Client: A leucine sits in a loop at this site, with a proline beside it and a largely hydrophobic helix nearby. The target is an SGNH/GDSL hydrolase family protein from Mycobacteriales, and the binder is a nanobody.

Target: MNSDCAQAGDDVGHLVAAQLPGVTFTDLACGGTTADLVENTSTALSPATRYVSISTGGNNEDFFMDLLQNCFVTAATCTPQVRQEAEDKLDRLGARLDSTYATVRAAAPNAEIVVLGYLRLLPDRAAGCIVDVTLGQDVVDFGNHIQHRLNDEVARAAERAGFTMVNRWQDGTNSVCAPDGQRHVSITGLGPGDEALPYHPTITGRRYAAGLIVDAFLNP

Starting nanobody: DVQLVESGGGLVQAGGSLGLSCAASGTVSFILRMGWYRQAPGKQREMVATSNMLGITKYADSAKGRFTISRDNAKNTVYLQMNSLKPEDTAVYYCNYLMMQRGKGDRRYWGQGTQVTVSS

Folding the sequences together gives this model.
Amino acid sequence: MNSDCAQAGDDVGHLVAAQLPGVTFTDLACGGTTADLVENTSTALSPATRYVSISTGGNNEDFFMDLLQNCFVTAATCTPQVRQEAEDKLDRLGARLDSTYATVRAAAPNAEIVVLGYLRLLPDRAAGCIVDVTLGQDVVDFGNHIQHRLNDEVARAAERAGFTMVNRWQDGTNSVCAPDGQRHVSITGLGPGDEALPYHPTITGRRYAAGLIVDAFLNP
Amino acid sequence: DVQLVESGGGLVQAGGSLGLSCAASGTVSFILRMGWYRQAPGKQREMVATSNMLGITKYADSAKGRFTISRDNAKNTVYLQMNSLKPEDTAVYYCNYLMMQRGKGDRRYWGQGTQVTVSS
Repeated sequence: MNSDCAQAGDDVGHLVAAQLPGVTFTDLACGGTTADLVENTSTALSPATRYVSISTGGNNEDFFMDLLQNCFVTAATCTPQVRQEAEDKLDRLGARLDSTYATVRAAAPNAEIVVLGYLRLLPDRAAGCIVDVTLGQDVVDFGNHIQHRLNDEVARAAERAGFTMVNRWQDGTNSVCAPDGQRHVSITGLGPGDEALPYHPTITGRRYAAGLIVDAFLNP
Repeated sequence: DVQLVESGGGLVQAGGSLGLSCAASGTVSFILRMGWYRQAPGKQREMVATSNMLGITKYADSAKGRFTISRDNAKNTVYLQMNSLKPEDTAVYYCNYLMMQRGKGDRRYWGQGTQVTVSS
């Protein structure tokens, strides 16, 4: 019930599993927190596990929740203090990821492990998009900076752990401002295929991520 | 943790109106979306109306123009005003909150449901 943190039949993990029949695969992505991942590791992983994908760290110390609440609803609350707190959380993220990744490796010593980076949420330019009105270019610039930093911390931690990083960071053409059907990140939830929460992956974005993960497992 | 309590269901004549409410109690951190869903006997649960954290509302085609979702953020309460009710609106109505909880990430909560019956 409440433990079902968006594991629908078309989430990234289920989409990957559908393309890897006959092997043990586990997706550790629920909620985006490192606490959820560590809790799930003891029940989901074993020496028999052959494939693991990881997507965690984006909500470490409530990073994503606070960013959404304070910066991505209205620009007025995206103060210098809020921005500095986001930077500080990322300064601490690397060590948390190192510990988390070590726990995953210990629980699944024989698995090929892939770390999924986060989708790019915002375009380079806000002009011509609803985020210009709601956020403005300054907040969009900060959002791109802080998300790039998040992906950098994840990539560095994956490298230190010897895990493959699947990087979803792109030029912003599939961000919240992209046309219906091309958008990987939801903004309104009103368009075709845009049923996800604001600033969360659309089905198109989830399929894209799943394809990258499958490619990483099948073409090492 | 969080409990959702629906109220306002009942029996109403076709063409009439009902207002539903759903209050969240307990520790509530950041609500991402509030919504109303319904399930008629023998049918799958379907979305009726949602209101997300950006204030964007979405309605099922069957509800547009007749139903209005609203919210009172100070009380963590979502409402559904249902006007011009039809017999096909008869269902159990459920509220659903999707929220981020401090230290926990995304969490989804459902109410127990309230019966709405529209007689012809």

How do they meet?

Consultant: Every structure and binding outcome here is a prediction, with no measurement behind it. Numbering is sequential along each chain, not by an antibody scheme. That leucine, target Leu197, touches binder Leu32, Arg33 and Leu98. CDR1 and CDR3 also reach the target helix around Met65, while CDR2 covers target Pro198.

Client: What does N52S+Y109R do to the binder?

Consultant: It is predicted to weaken binding greatly. In CDR2, Asn52 rests on target Pro198, while CDR3's Tyr109 only grazes target Asn2. The candidate cannot be placed reliably, so contacts cannot show which substitution is responsible.

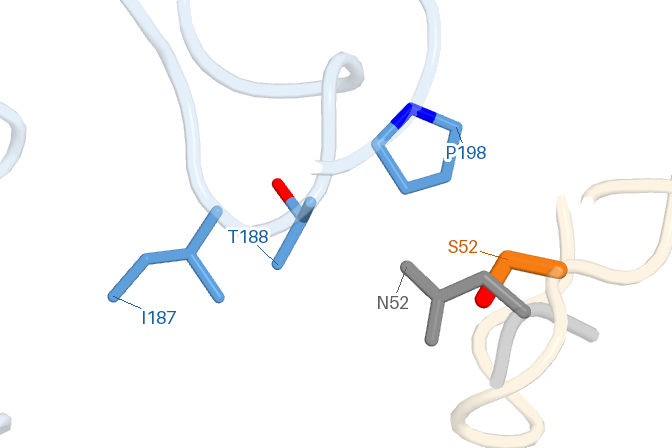
N52S is shown with the old side chain gray, the new one orange, and target Ile187, Thr188 and Pro198 blue. Here and below, any dashes link polar atoms that lie close in one sampled model; the text goes by what most predictions agree on, which may be fewer bonds.

Client: And L54D+L98N?

Consultant: This pair is predicted to be very harmful. Binder Leu54 lies against target Val73 and Pro198, and binder Leu98 against target Leu197. No dependable pose emerges, but polar replacements plausibly pay to shed water without finding partners on these greasy surfaces.

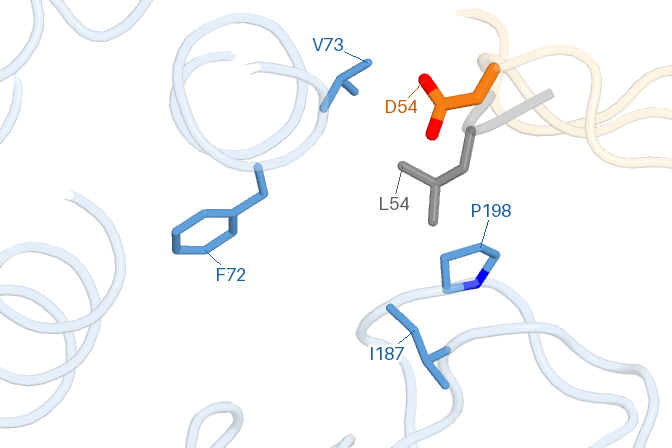
L54D is laid onto the earlier design's pose, beside target Phe72, Val73, Ile187 and Pro198.

Client: What about M100L+R102H in CDR3?

Consultant: It is predicted to weaken binding sharply. Leu100 keeps methionine's contact with target Met65 but loses Phe64. Binder Arg102 forms salt bridges with target Asp62 and Asp66; the shorter, mostly neutral histidine trades these for a hydrogen bond to Asp62. Polar links from binder Gly103 and Arg107 also disappear.

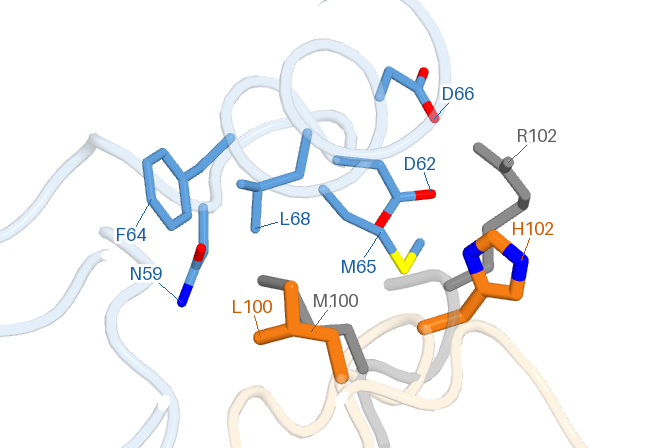
M100L+R102H appears with target Asp62, Phe64, Met65 and Asp66.

Client: How does F30L+K104Q fare?

Consultant: It is predicted to be harmful. In CDR1, Phe30 spans target Met65, Leu68 and Gln69, whereas leucine misses Leu68. Binder position 104 only brushes the target either way, so the lost ring is the likelier cause, though it is not isolated.

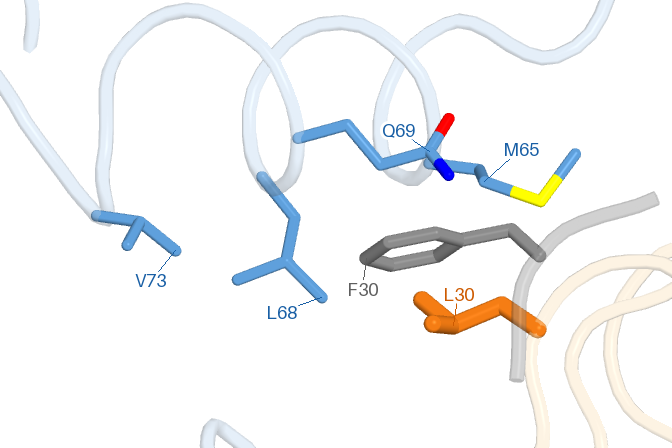
F30L is drawn against target Met65, Leu68, Gln69 and Val73.

Client: And F30M+L32K, both in CDR1?

Consultant: Together they are predicted to weaken binding severely. Phe30 normally covers the target helix and Leu32 meets target Leu197. Without a trustworthy pose, I can only infer that lysine's charge may suit this nonpolar patch poorly.

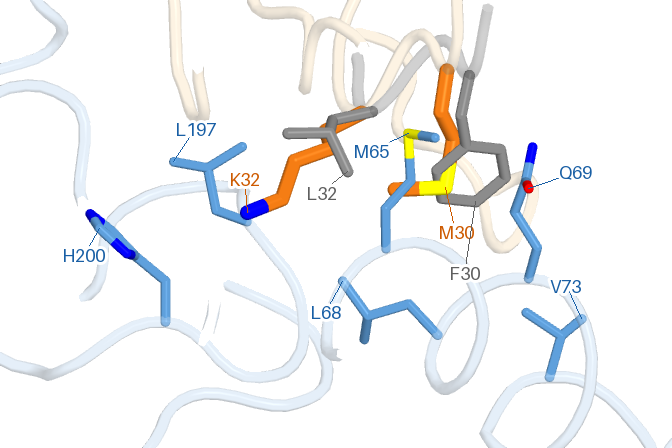
F30M+L32K is shown near target Met65, Leu68, Gln69 and Leu197.

Client: What happens with T57L+L98V?

Consultant: This candidate is predicted to strengthen binding and becomes the running best. Binder Val98 keeps leucine's contact with target Leu197 using less bulk. Binder Thr57 skims target Leu190, and its replacement has no stable partner. The contacts do not explain the gain, but both substitutions carry forward.

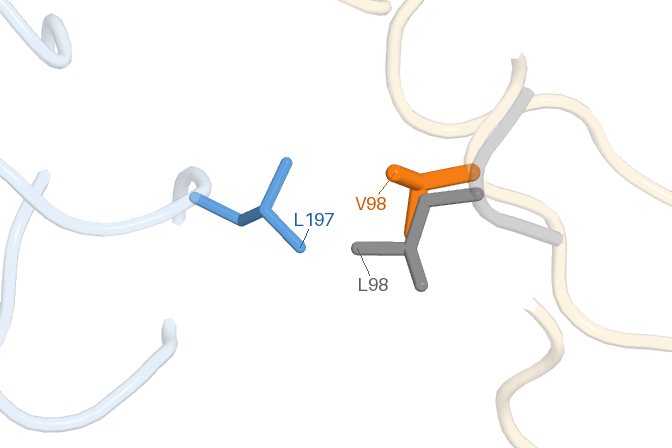
L98V appears beside target Leu197.

Client: From there, what does L32F+M100I do?

Consultant: It is predicted to be very harmful. Binder Leu32 now touches target Leu197 and His200; phenylalanine keeps both and adds Leu68. Binder Ile100, however, loses target Phe64, perhaps because a branched chain lacks methionine's reach. Added contact need not mean a better fit.

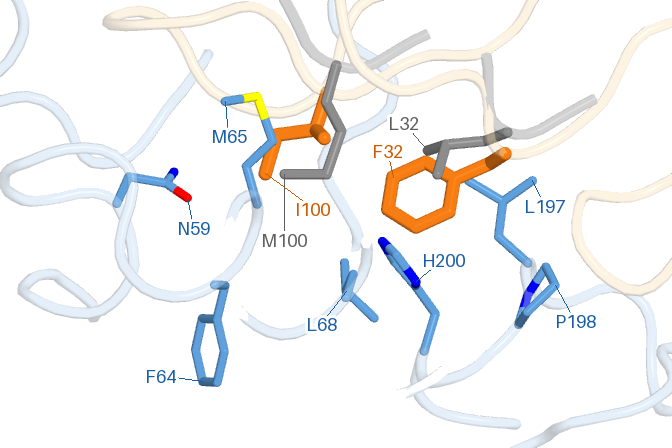
L32F+M100I is drawn with target Phe64, Met65, Leu68, Leu197 and His200.

Client: And L54I+M100H?

Consultant: That is predicted to weaken binding. In CDR2, Ile54 retains target Ile187 but gives up Val73 and Pro198, suggesting that shape matters even between isomers. Binder His100 gains a hydrogen bond to target Asp62 while leaving Phe64.

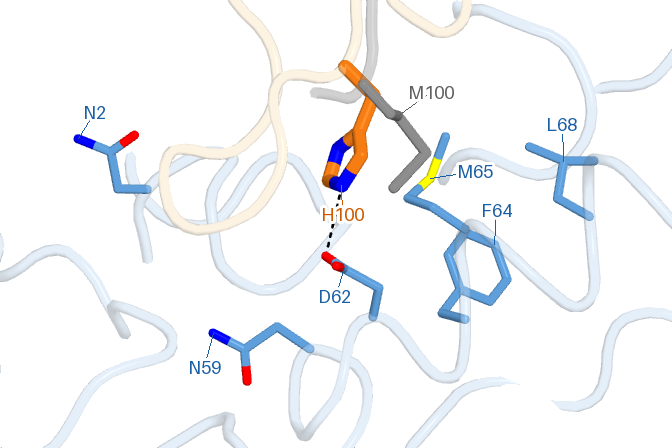
M100H is shown among target Asp62, Phe64, Met65 and Leu68.

Client: How about L32D+G103R?

Consultant: The pair is predicted to weaken binding greatly. Binder Asp32 loses target His200 and sets a charge against hydrophobic Leu197. In CDR3, Arg103 reaches target Thr33, but glycine's backbone hydrogen bond to target Asp62 is gone. Either change could be costly.

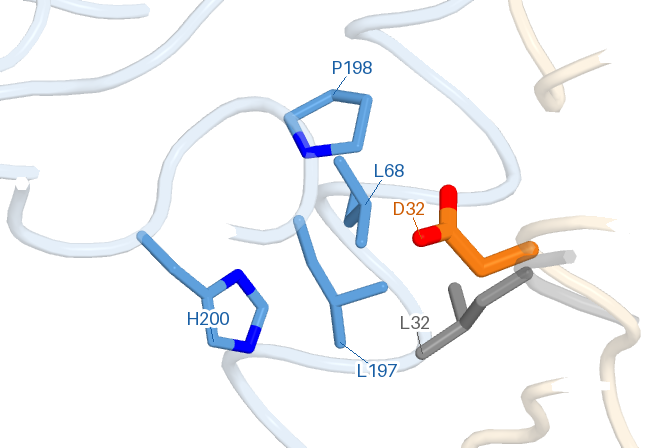
L32D appears with target Leu68, Leu197, Pro198 and His200.

Client: What comes of R33K+I56N?

Consultant: It is predicted to be harmful. Where Arg33 only grazes target Leu197, lysine lies against it and hydrogen-bonds to the target Glu195 backbone. Binder Asn56 keeps target Thr188 and adds Leu190. Losing isoleucine's hydrophobic surface, or binder Lys58's hydrogen bond to target Gly189, may outweigh those gains.

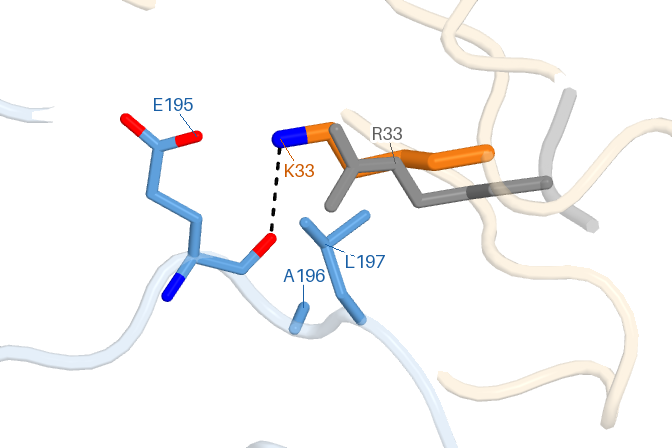
R33K is drawn beside target Glu195, Ala196 and Leu197.

Client: And F30S+L32V?

Consultant: These are predicted to weaken binding substantially. Binder Ser30 hydrogen-bonds to target Gln69 but abandons Met65 and Leu68, and binder Val32 holds target Leu197 without His200. Shrinking both probably leaves too little nonpolar surface buried.

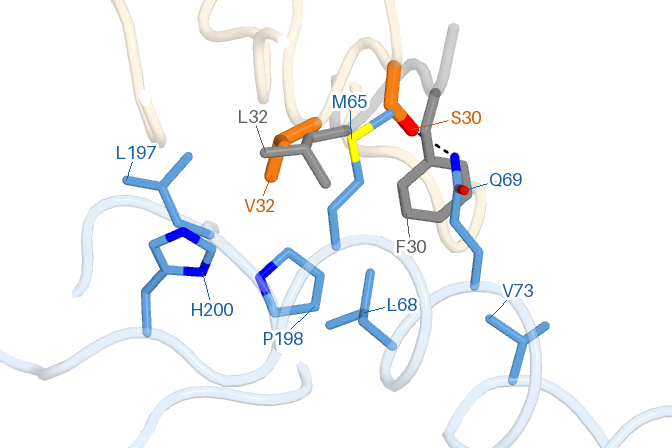
F30S+L32V is shown with target Met65, Leu68, Gln69, Leu197 and His200.

Client: What does F30Y+N52V give?

Consultant: A candidate predicted to weaken binding. Binder Tyr30 keeps target Leu68 and Gln69 but not Met65, and binder position 52 moves from target Pro198 to Thr188. Binder Met53 and Leu54 also leave that proline. The rearrangement points to no single cause.

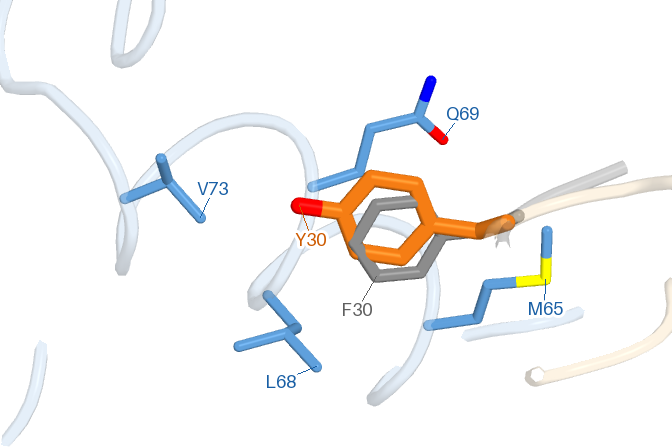
F30Y appears against target Met65, Leu68, Gln69 and Val73.

Client: How does L32T+M100L compare?

Consultant: It is predicted to be far more harmful than keeping the running best. Binder Thr32 exchanges target Leu197 and His200 for Pro198, and binder Leu100 again loses target Phe64. Each replacement for Met100 drops that contact, though always alongside another substitution.

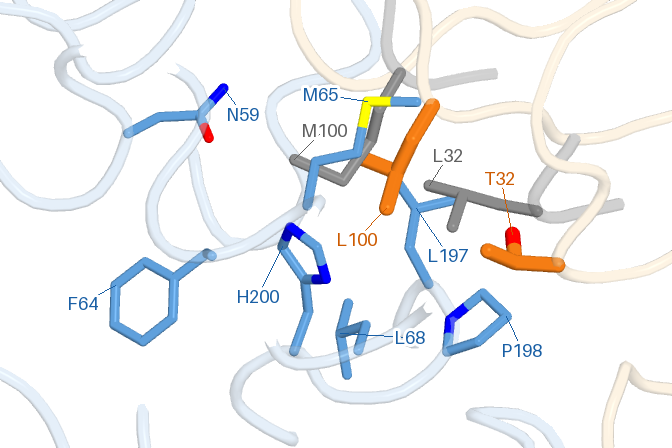
L32T+M100L is drawn near target Phe64, Met65, Leu197, Pro198 and His200.

Client: And F30S+Q101G?

Consultant: This is predicted to weaken binding severely, leaving no credible pose. Serine removes the ring lying across the target helix. Binder Gln101 only brushes target Asp62 and Met65, but glycine might loosen CDR3.

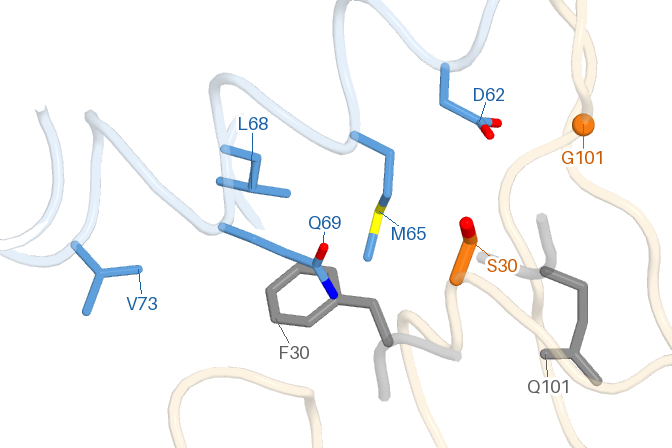
F30S+Q101G is shown with target Asp62, Met65, Leu68 and Gln69.

Client: What about N52A+D106A?

Consultant: It is predicted to be helpful, and both alanines join the running best. In CDR2, position 52 moves from target Pro198 to Thr188. In CDR3, Asp106's hydrogen bond to target His200 gives way to alanine resting on target Leu197. The binder shifts: its Phe30 leaves target Met65 and gains Val73, its Leu32 moves from target Leu197 to Pro198, and its Arg33 hydrogen-bonds to the target Thr188 backbone. Small nonpolar side chains may allow closer seating, though neither earns the credit alone.

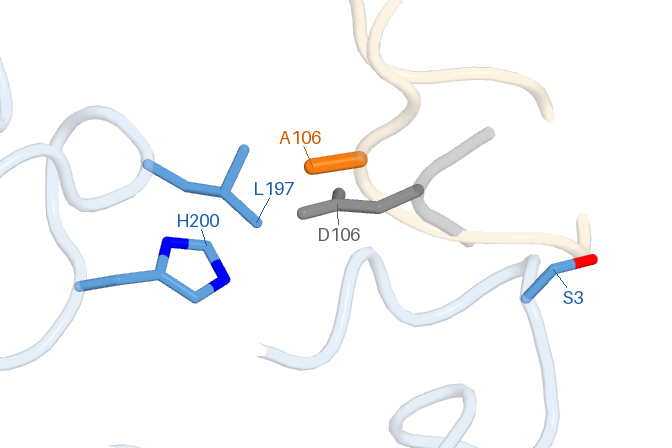
D106A appears beside target Ser3, Leu197 and His200.

Client: Then what does A52P+M53L do?

Consultant: It is predicted to weaken binding. Pro52 keeps alanine's contact with target Thr188, while binder position 53 swaps target Phe72 and Tyr199 for Val73. Binder Leu54 and Ile56 both lose target Ile130, hinting that CDR2 as a whole sits less well.

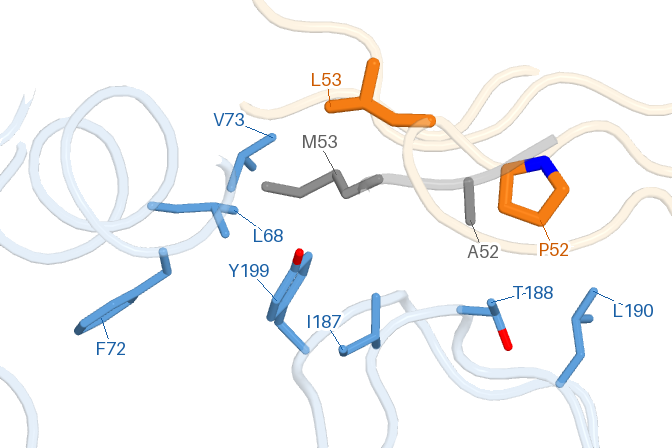
A52P+M53L is drawn with target Phe72, Val73, Thr188 and Tyr199.

Client: And M53P+K58V?

Consultant: This pair is predicted to strengthen binding and is carried into the running best. Binder Pro53 leaves target Phe72 but nestles against Ile187, Pro198 and Tyr199. Binder Val58 stays on target Leu190, giving up lysine's hydrogen bond there and its contact with target Thr188. Binder Leu32 and Leu54 gain target Leu68 and Ile187, respectively. Proline may steady the loop in a shape that fits.

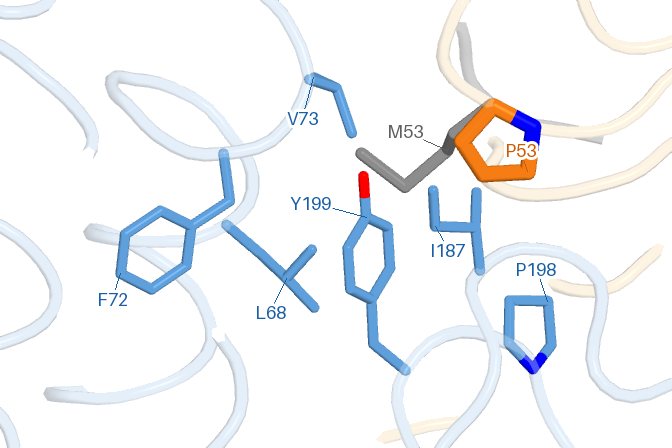
M53P is shown among target Phe72, Ile187, Pro198 and Tyr199.

Client: How does P53I+R108Y fare?

Consultant: It is predicted to be harmful. Ile53 retains only target Tyr199 of proline's partners. In CDR3, Tyr108 still touches target Leu197 but lacks arginine's hydrogen bond to the target Glu195 backbone, and framework Tyr37 loses that glutamate too. Both packing and polar losses probably contribute.

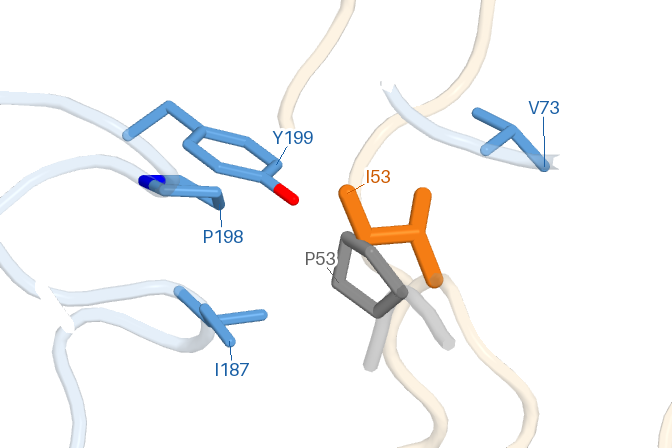
P53I appears with target Val73, Ile187, Pro198 and Tyr199.

Client: Which design is best overall?

Consultant: The one carrying N52A+M53P+T57L+K58V+L98V+D106A, a combination predicted to strengthen binding greatly over the start, with a confidently modelled interface.

Final nanobody: DVQLVESGGGLVQAGGSLGLSCAASGTVSFILRMGWYRQAPGKQREMVATSAPLGILVYADSAKGRFTISRDNAKNTVYLQMNSLKPEDTAVYYCNYVMMQRGKGARRYWGQGTQVTVSS

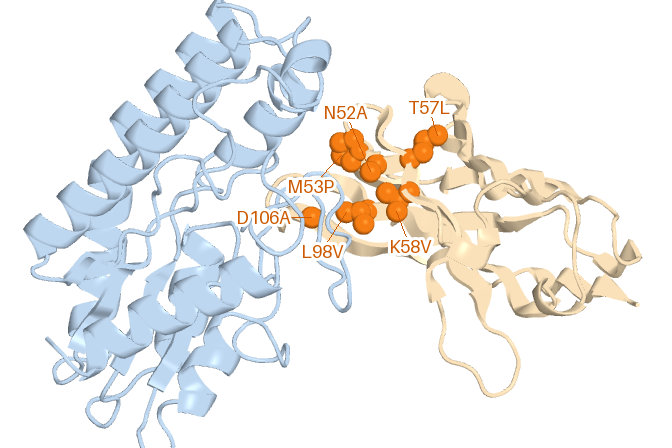
The whole final complex shows the target in pale blue and the binder in pale orange, with side chains that differ from the start as orange spheres.

Client: What does this target want from a binder?

Consultant: The predictions favor a closely fitted hydrophobic surface, although paired substitutions leave individual preferences uncertain. On the binder, Phe30, Leu32 and Met100 cover the target helix around Leu68. Compact Ala52 and Pro53, with aliphatic Leu54, Ile56 and Val58, fit around the target loop from Ile187 to Leu190. Binder Val98 and Ala106 offer small nonpolar groups to target Leu197.

They also favor keeping the polar anchors: binder Arg102 against target Asp62 and Asp66, the binder's Gly103 backbone against that same Asp62, binder Tyr37 against target Glu195, and binder Arg33 and Arg108 bonding to target backbone. They disfavor candidates that shrink Phe30, put charge at binder positions 32 or 54, or replace Met100. Even conservative hydrophobic swaps at these positions appear in candidates predicted to bind more weakly, so shape seems to matter along with greasiness.